# Substitutions in a minibinder against a Bacteroidota DUF5666 domain

The binder covers a patch of strands on a DUF5666 domain-containing protein from Bacteroidota. Aromatic and aliphatic side chains fill the middle of this surface, bordered by serine-bearing loops, an arginine and a short acidic helix. All structures and binding outcomes here are computed, and none comes from an experiment.

Target sequence: MSSPVSNRLQYDGHEKRIFQINASMSVRGNNTGSFFAFFIVKNGNSASSLDETATLMRINTTADITPVSITGTVSLNPGDFIEIWGQRVSGSGTTNLSIFSLNMSIN

Starting binder, 82 residues: SNESPAAIAARGERLRFLRRVHKALRRQLEARAGENSPRMREARRRFREFERALRAVGLPPSARELRELDEAAVAILELLFQ

Predicted starting complex, target first:
């Protein structure tokens, strides 16, 4: 396993494998009372998201740091990488989250 | 209309996200299947409406369709998260 980007985990093996993902992070939003979805994305492509990992939460304040935990399974080919993405559920517009204390592992 | 290809693509991406939200909402409601409060019954009713709206949405989805889907999802979330 390698992590070539700060919030990215890359699989450097030689064959396709299925992994258990455990991820945790702390986040802060830019809006009060907003609902967010957090999910795992493969290879930076939102169309390759792992829907079973999507976690919904309300972020009640821009001042507080909120813990997020995501678990699930993923199939990875050699060279694939995963990231955690967050997206606001309501409205259009840019999702602005600050991510702190990101920890990801695959087994 | 005079809408750009990028704007059309962005609306398609929003729909894919809303389908992801739909799956997450379904899991939340399934995990709480034993709850029979008026709040949970209303959440389930709105969830079925949300599912129907997702099945009926055009390809590409219109901005109005997406706003209605966004609002429906938030209404369910408000019921689930107090």
């Amino acid at each position: 396993m390698s992590s070539p980007v700060s919030n990215r985990l890359q699989y450097d093996g030689h064959e396709k494998r299925i992994f258990q993902i455990n991820a945790s992070m702390s986040v802060r939003g830019n809006n009060t009372g907003s609902f967010f979805a957090f999910f795992i994305v493969k290879n930076g492509n939102s169309a390759s998201s792992l829907d079973e990992t999507a976690t919904l939460m309300r972020i009640n304040t821009t001042a507080d740091i909120t813990p997020v935990s995501i678990t699930g399974t993923v199939s990875l080919n050699p060279g694939d990488f995963i990231e955690i993405w967050g997206q606001r559920v309501s409205g259009s517009g840019t999702t602005n989250l600050s991510i702190f204390s990101l920890n990801m592992s695959i087994n | 209309s005079n809408e750009s290809p990028a704007a059309i693509a962005a609306r398609g991406e929003r729909l894919r996200f809303l389908r992801r939200v739909h799956k997450a909402l379904r899991r939340q409601l399934e995990a709480r299947a034993g709850e029979n409060s008026p709040r949970m019954r209303e959440a389930r009713r709105r969830f079925r409406e949300f599912e129907r709206a997702l099945r009926a949405v055009g390809l590409p989805p219109s901005a109005r369709e997406l706003r209605e889907l966004d609002e429906a999802a938030v209404a369910i979330l408000e019921l689930l998260f107090q």

The binder's first helix runs past the target's Val89, Phe39, Asp51 and Leu56, while its third helix and tail rest against the target's Phe35 and Arg58. Each round is compared with the template, the best design up to that point. Substitutions always refer to the binder.

## Round 1: A24H + Q82E

Predicted binding is much weaker. The binder's Ala24, in the first helix, sits against the target's Ala54 and Leu56, while its terminal Gln82 only grazes Arg58. The variant has no reliable docked structure. A histidine ring may crowd a space suited to a methyl group, but the substitutions are not tested separately.

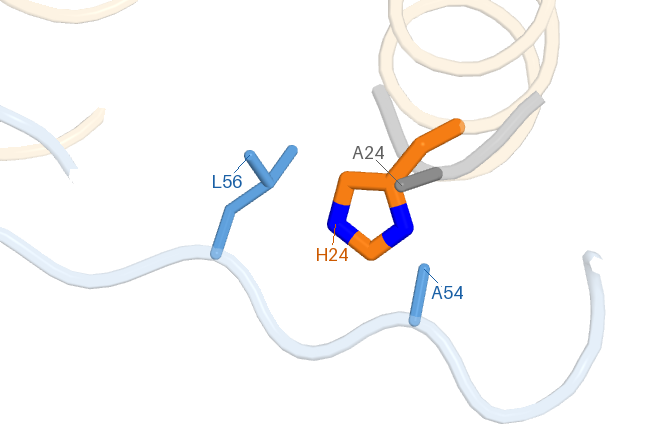
A24H beside the target's Ala54 and Leu56, with the old side chain in gray, the new one in orange and target residues in blue. These views use one predicted model apiece and draw its polar contacts as dashes; the text counts only contacts that most of the models share.

## Round 2: R14D + A24M

The calculation strongly disfavors this pair, and the binding mode becomes uncertain. In the template, the binder's Arg14 hydrogen-bonds to the target backbone at Arg88 and Val89. Aspartate is shorter and cannot donate such bonds, while methionine again adds bulk at position 24. Either could be responsible.

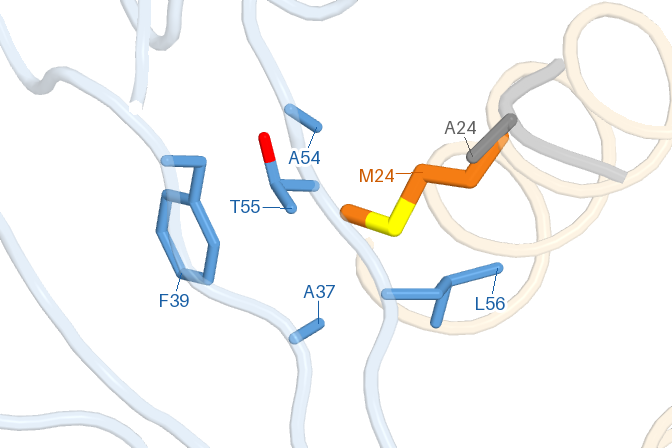
A24M with the target's Ala37, Phe39, Ala54, Thr55 and Leu56.

## Round 3: R27V + Q82H

These substitutions are predicted to be damaging. The binder's Arg27 lies against the target's Glu52 and hydrogen-bonds to its backbone, whereas the short, nonpolar valine makes no lasting contact. The binder's Val74 also leaves the target's Phe35. His82 remains as peripheral as the glutamine, so position 27 is the likelier cause.

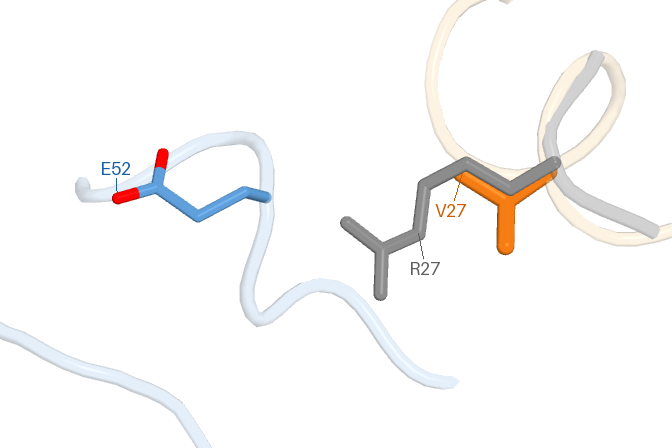
R27V next to the target's Glu52.

## Round 4: F17Y

This single substitution makes predicted binding far weaker. The binder's Phe17 nestles among the target's Ala37, Phe39, Gln87, Arg88 and Val89, and with tyrosine the complex cannot be modelled confidently. Only a hydroxyl is added, which suggests that the site lacks either room or a hydrogen-bonding partner at the ring's tip.

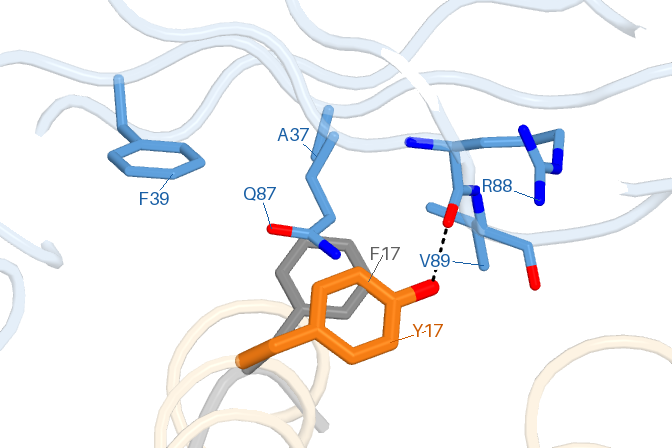
F17Y among the target's Ala37, Phe39, Gln87, Arg88 and Val89.

## Round 5: R20Y + R27K

The pair is disfavored by the calculation. Tyr20 keeps the arginine's hydrogen bonds to the target's Ser46 and Ser49, but gives up the salt bridge to Asp51 and the packing against Phe39. Lys27 still bonds to the backbone of Glu52 and adds that of Ala54. Losing the charge at position 20 is a plausible explanation, though it is not isolated.

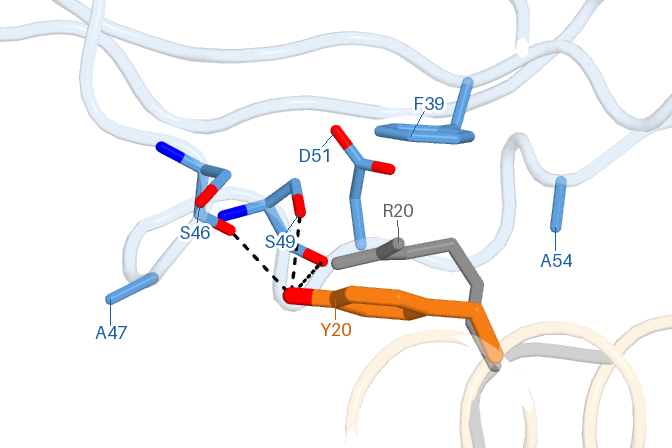
R20Y with the target's Phe39, Ser46, Ala47, Ser49, Asp51 and Ala54.

## Round 6: F17I + F81M

Predicted binding is weaker. Ile17 retains only the target's Gln87 from the phenylalanine's neighbors. In the binder's tail, Met81 still meets the target's Phe35 and Leu56 but loses Met57. Both replacements stay hydrophobic while covering less surface, and their shares of the decline are unknown.

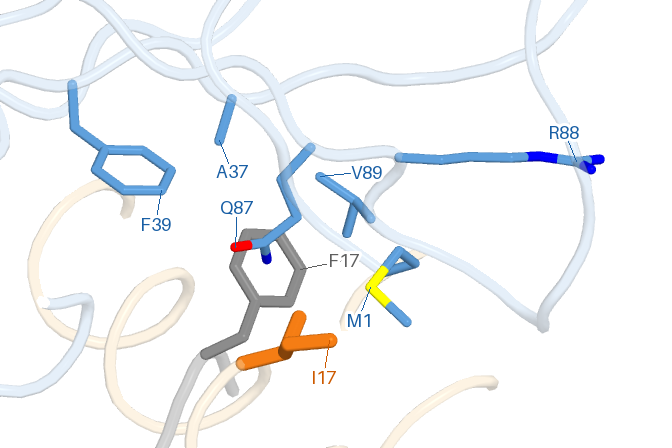
F17I with the target's Met1, Ala37, Phe39, Gln87, Arg88 and Val89.

## Round 7: E78V

The substitution is predicted to be tolerated, with essentially no change, and the template stays. Valine in the third helix preserves the glutamate's packing against the target's Phe35 but cannot form its salt bridge with Arg58. That charge pair appears dispensable, at least while the packing remains.

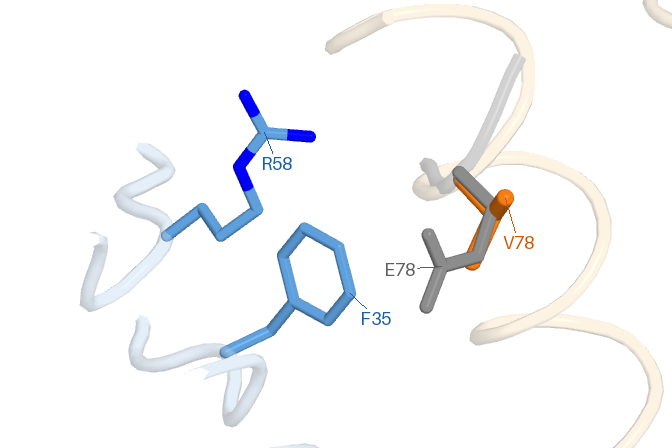
E78V beside the target's Phe35 and Arg58.

## Round 8: Q28M + V57A

The calculation favors this pair, which enters the template. The binder's Gln28 only brushes the target's Leu56, whereas Met28 packs against it. The binder's Val21 gains contact with the same leucine as Phe81 loses it. A flexible, nonpolar side chain suits this spot, although position 57, in a binder loop away from the target, could contribute indirectly.

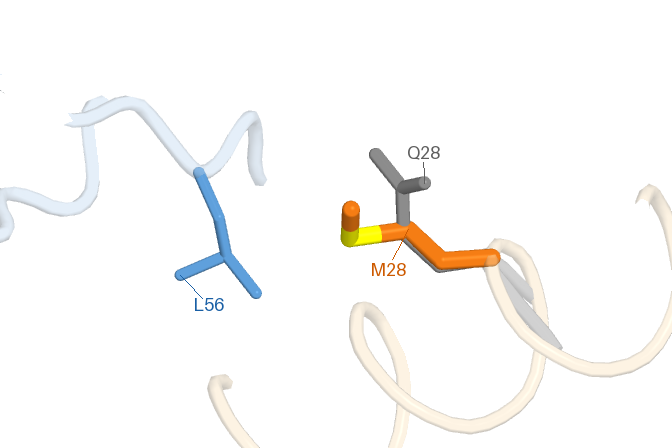
Q28M next to the target's Leu56.

## Round 9: A73G + E78A

Together these are predicted to be damaging. Gly73 loses the alanine's faint contact with the target's Val89. Ala78 gives up the Arg58 salt bridge and scarcely reaches Phe35. Since valine is tolerated at 78, the lost packing or a glycine-loosened third helix is a better explanation than the lost charge.

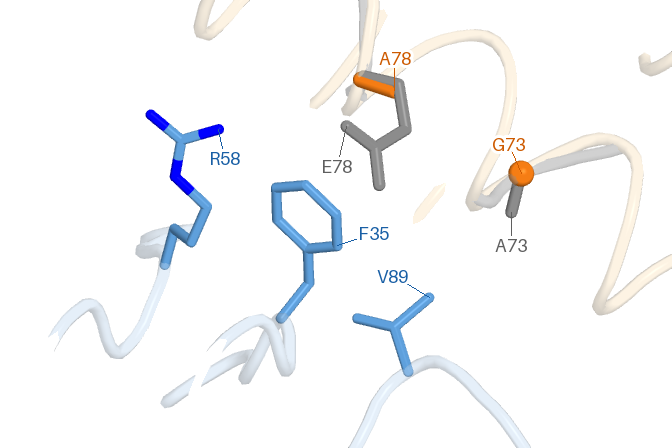
E78A and A73G with the target's Phe35, Arg58 and Val89.

## Round 10: E30R + L77A

Binding is predicted to weaken. The binder's Leu77 spans the target's Phe35, Leu56 and Val89, but alanine reaches only Phe35. The binder's Val21 and Val74 also lose hydrophobic contacts. Position 30 stays off the interface with either charge, so thinner central packing is the probable cause.

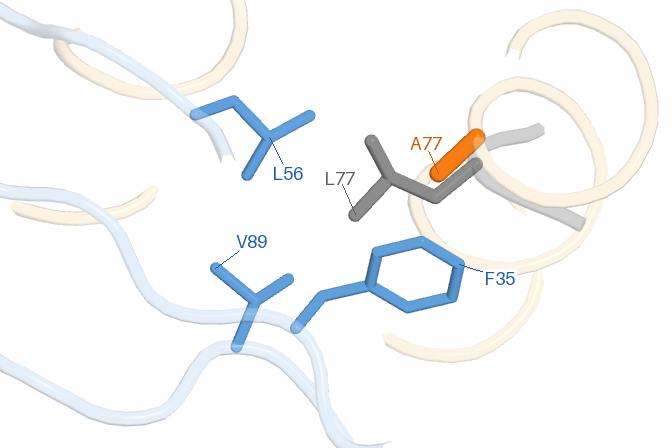
L77A facing the target's Phe35, Leu56 and Val89.

## Round 11: F17L + R27H + F81I

This combination is disfavored by the calculation. Leu17 holds on to the target's Gln87 alone. His27 loses the arginine's backbone hydrogen bonds to Glu52 and Ala54 and merely skims Thr53, while Ile81 keeps Phe35 but drops Met57 and Arg58. With contacts shrinking at every substituted site, no single change can be blamed.

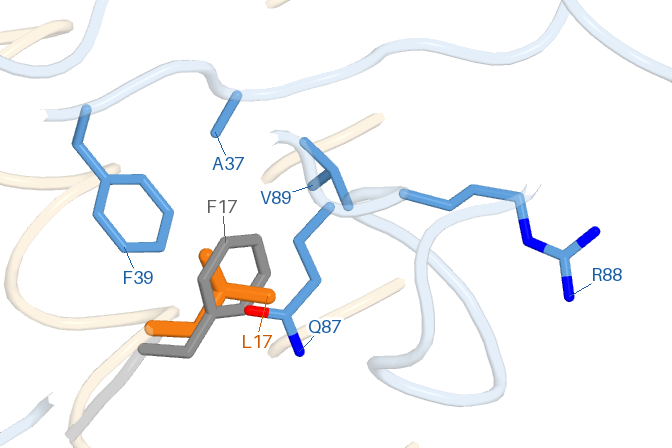
F17L among the target's Ala37, Phe39, Gln87, Arg88 and Val89.

## Round 12: R14N + F17W

Predicted binding drops sharply, and no dependable arrangement of the complex emerges. Asparagine probably cannot reach the target backbone at Arg88 and Val89 as the binder's Arg14 does. Tryptophan enlarges position 17, where even tyrosine fares badly, so crowding is also plausible.

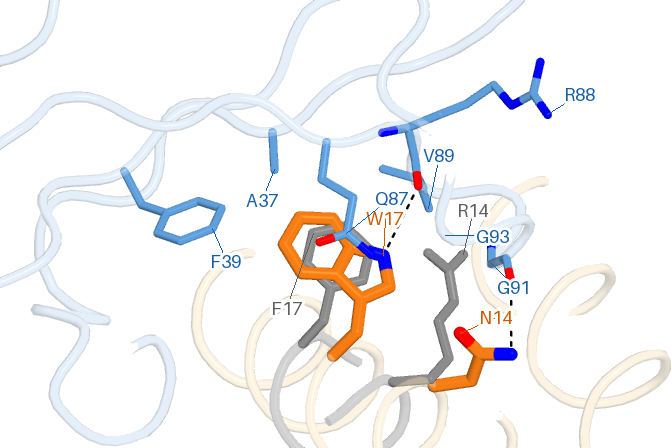
F17W and R14N with the target's Ala37, Phe39, Gln87, Arg88, Val89, Gly91 and Gly93.

## Round 13: D70E

This substitution is predicted to be advantageous and is carried forward. Like the aspartate, Glu70 in the third helix rests on the target's Ser90 and hydrogen-bonds to the backbone of Gly91. Elsewhere, the binder's Val21 loses Val89. The contacts do not explain the gain, though glutamate is generally the better helix former.

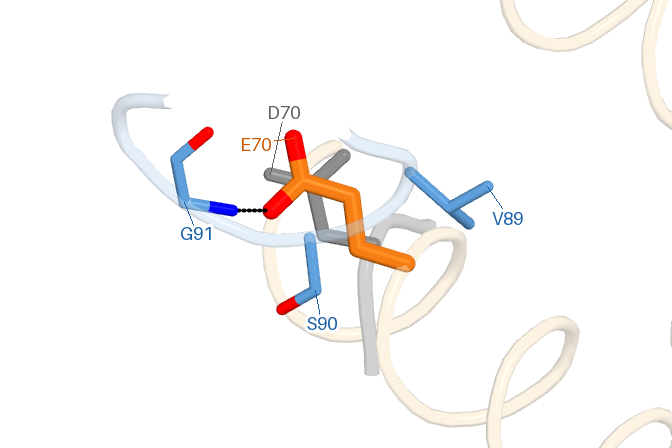
D70E beside the target's Val89, Ser90 and Gly91.

## Round 14: F17L + K23A

Predicted binding is stronger, and both substitutions join the template. Leu17 again packs only against the target's Gln87, and Ala23 touches Asp51 without the lysine's salt bridge. Around them, the binder's Arg20 gains a hydrogen bond to Gln87, Arg16 meets Ser46 and Val21 returns to Val89. Smaller side chains may let the helix settle differently. Neither earns the credit alone, but the result suggests that leucine need not be the culprit in round 11.

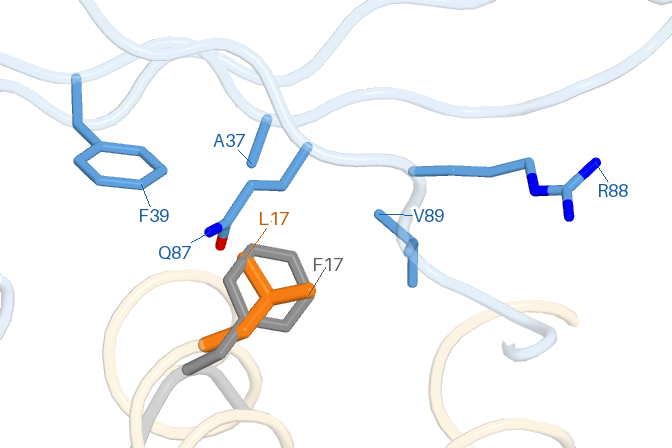
F17L with the target's Ala37, Phe39, Gln87, Arg88 and Val89.

## Round 15: L17S + L25A + L77A

The calculation disfavors these substitutions. Ser17 exchanges packing for hydrogen bonds to the target's Gln87, Ala25 loses Leu56, and Ala77 loses both Leu56 and Val89. The binder's Arg14 also releases the target backbone. The new polar contacts apparently cannot offset these combined losses.

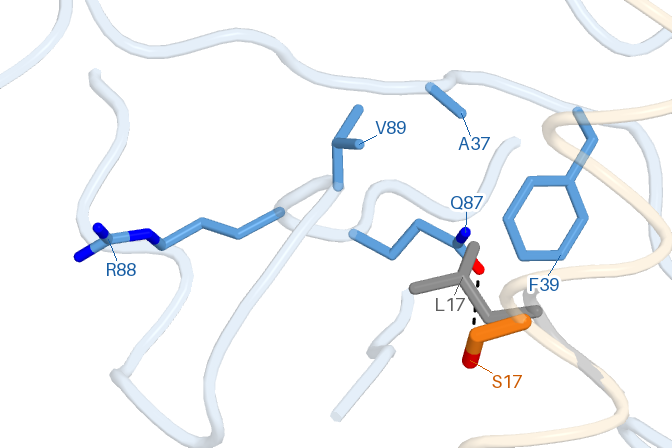
L17S with the target's Ala37, Phe39, Gln87, Arg88 and Val89.

## Round 16: A23G + L77F

This pair is predicted to be severely damaging. Gly23 loses the target's Asp51, and the binder's Arg20 no longer bonds to Gln87. Phe77 keeps Phe35 and Leu56 but trades Val89 for Met57. A rigid ring may fit poorly here, or glycine may destabilize the first helix; the contacts alone do not account for so large a fall.

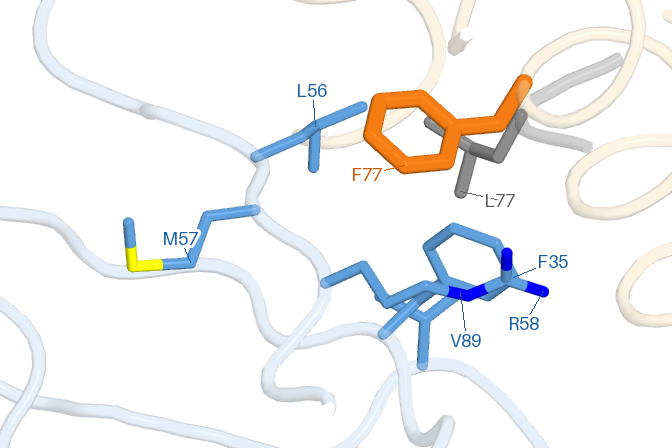
L77F among the target's Phe35, Leu56, Met57, Arg58 and Val89.

## Round 17: L77M

Predicted binding is about unchanged, so the template keeps leucine. Methionine covers the same target residues, Phe35, Leu56 and Val89, while the binder's Phe81 replaces Met28 against Leu56. A flexible chain of similar size seems to fill the space equally well.

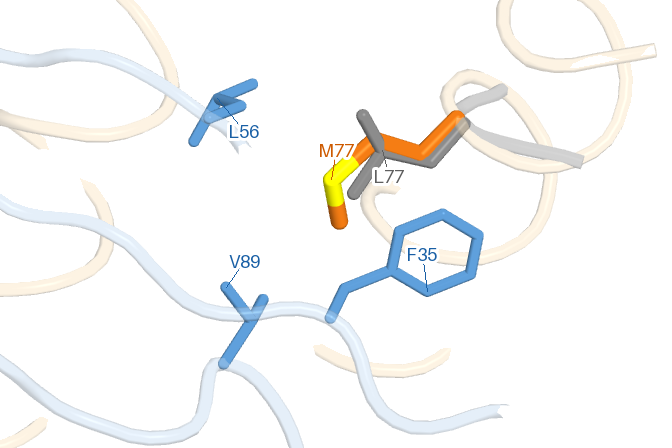
L77M facing the target's Phe35, Leu56 and Val89.

## Round 18: H22R + E71R + L77M

This combination is favored by the calculation and becomes the template. Met77 preserves the leucine's contacts. Arg22 comes just within reach of the target's Glu52, unlike the histidine, and position 71 stays off the interface. The binder's Leu17 gains Val89 and Phe81 gains Leu56 and a backbone hydrogen bond to Arg58, while Met28 and Glu70 lose packing.

Since L77M alone is neutral, the gain presumably involves one or both arginines. Added positive charge near the target's acidic helix may help, but that remains an inference.

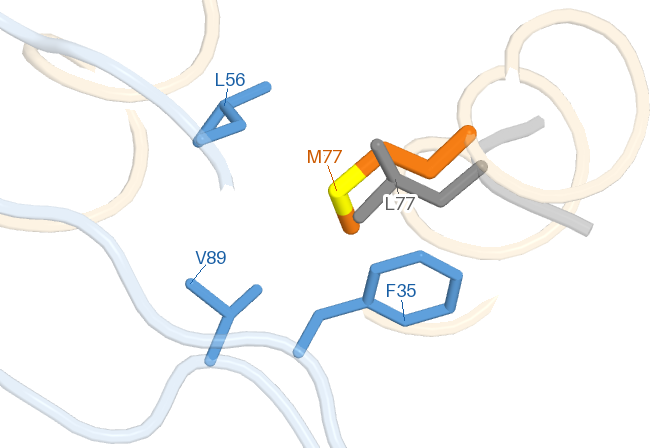
L77M with the target's Phe35, Leu56 and Val89.

## The resulting design

The round 18 design is the best overall, with a confidently modelled interface and much stronger predicted binding than the starting binder. It carries F17L + H22R + K23A + Q28M + V57A + D70E + E71R + L77M.

Final sequence: SNESPAAIAARGERLRLLRRVRAALRRMLEARAGENSPRMREARRRFREFERALRAAGLPPSARELRELERAAVAIMELLFQ

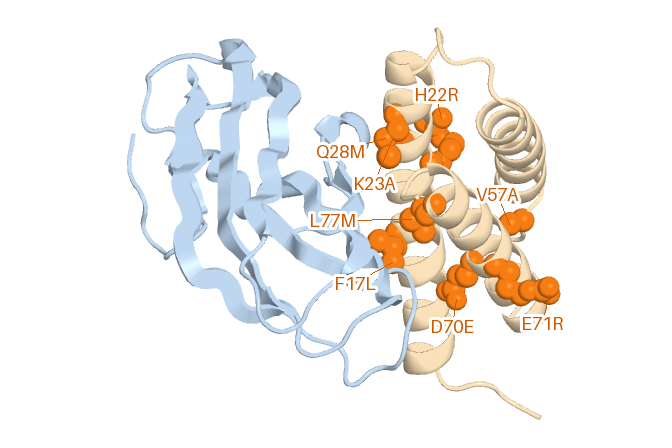
The final complex, with the target in pale blue, the binder in pale orange and side chains that differ from the start as orange spheres.

## What this target asks of a binder

The predictions favor hydrophobic cover over the target's Phe35, Leu56 and Val89. The binder supplies it with Val21, Leu25, Phe81 and leucine or methionine at 77. Position 24 is best left as alanine, and position 17 accommodates leucine or phenylalanine. At 78, packing against Phe35 seems to matter more than a salt bridge.

Around that center, the favored designs keep long hydrogen-bond donors. The binder's Arg14 holds the target backbone at Arg88 and Val89, Arg20 engages Ser46, Ser49, Asp51 and Gln87, and Arg27 holds the backbone at Glu52 and Ala54. The binder's Arg26 also pairs with Glu52 in the final model, whereas the lysine salt bridge from position 23 is expendable. Glutamate is preferred to aspartate at 70.

The calculations argue against tyrosine at 17. With less certainty, because these changes come in combinations, they also discourage tryptophan at 17, bulk at 24, alanine or phenylalanine at 77, glycine within the contacting helices, and replacing Arg14, Arg20, Arg27 or Phe81.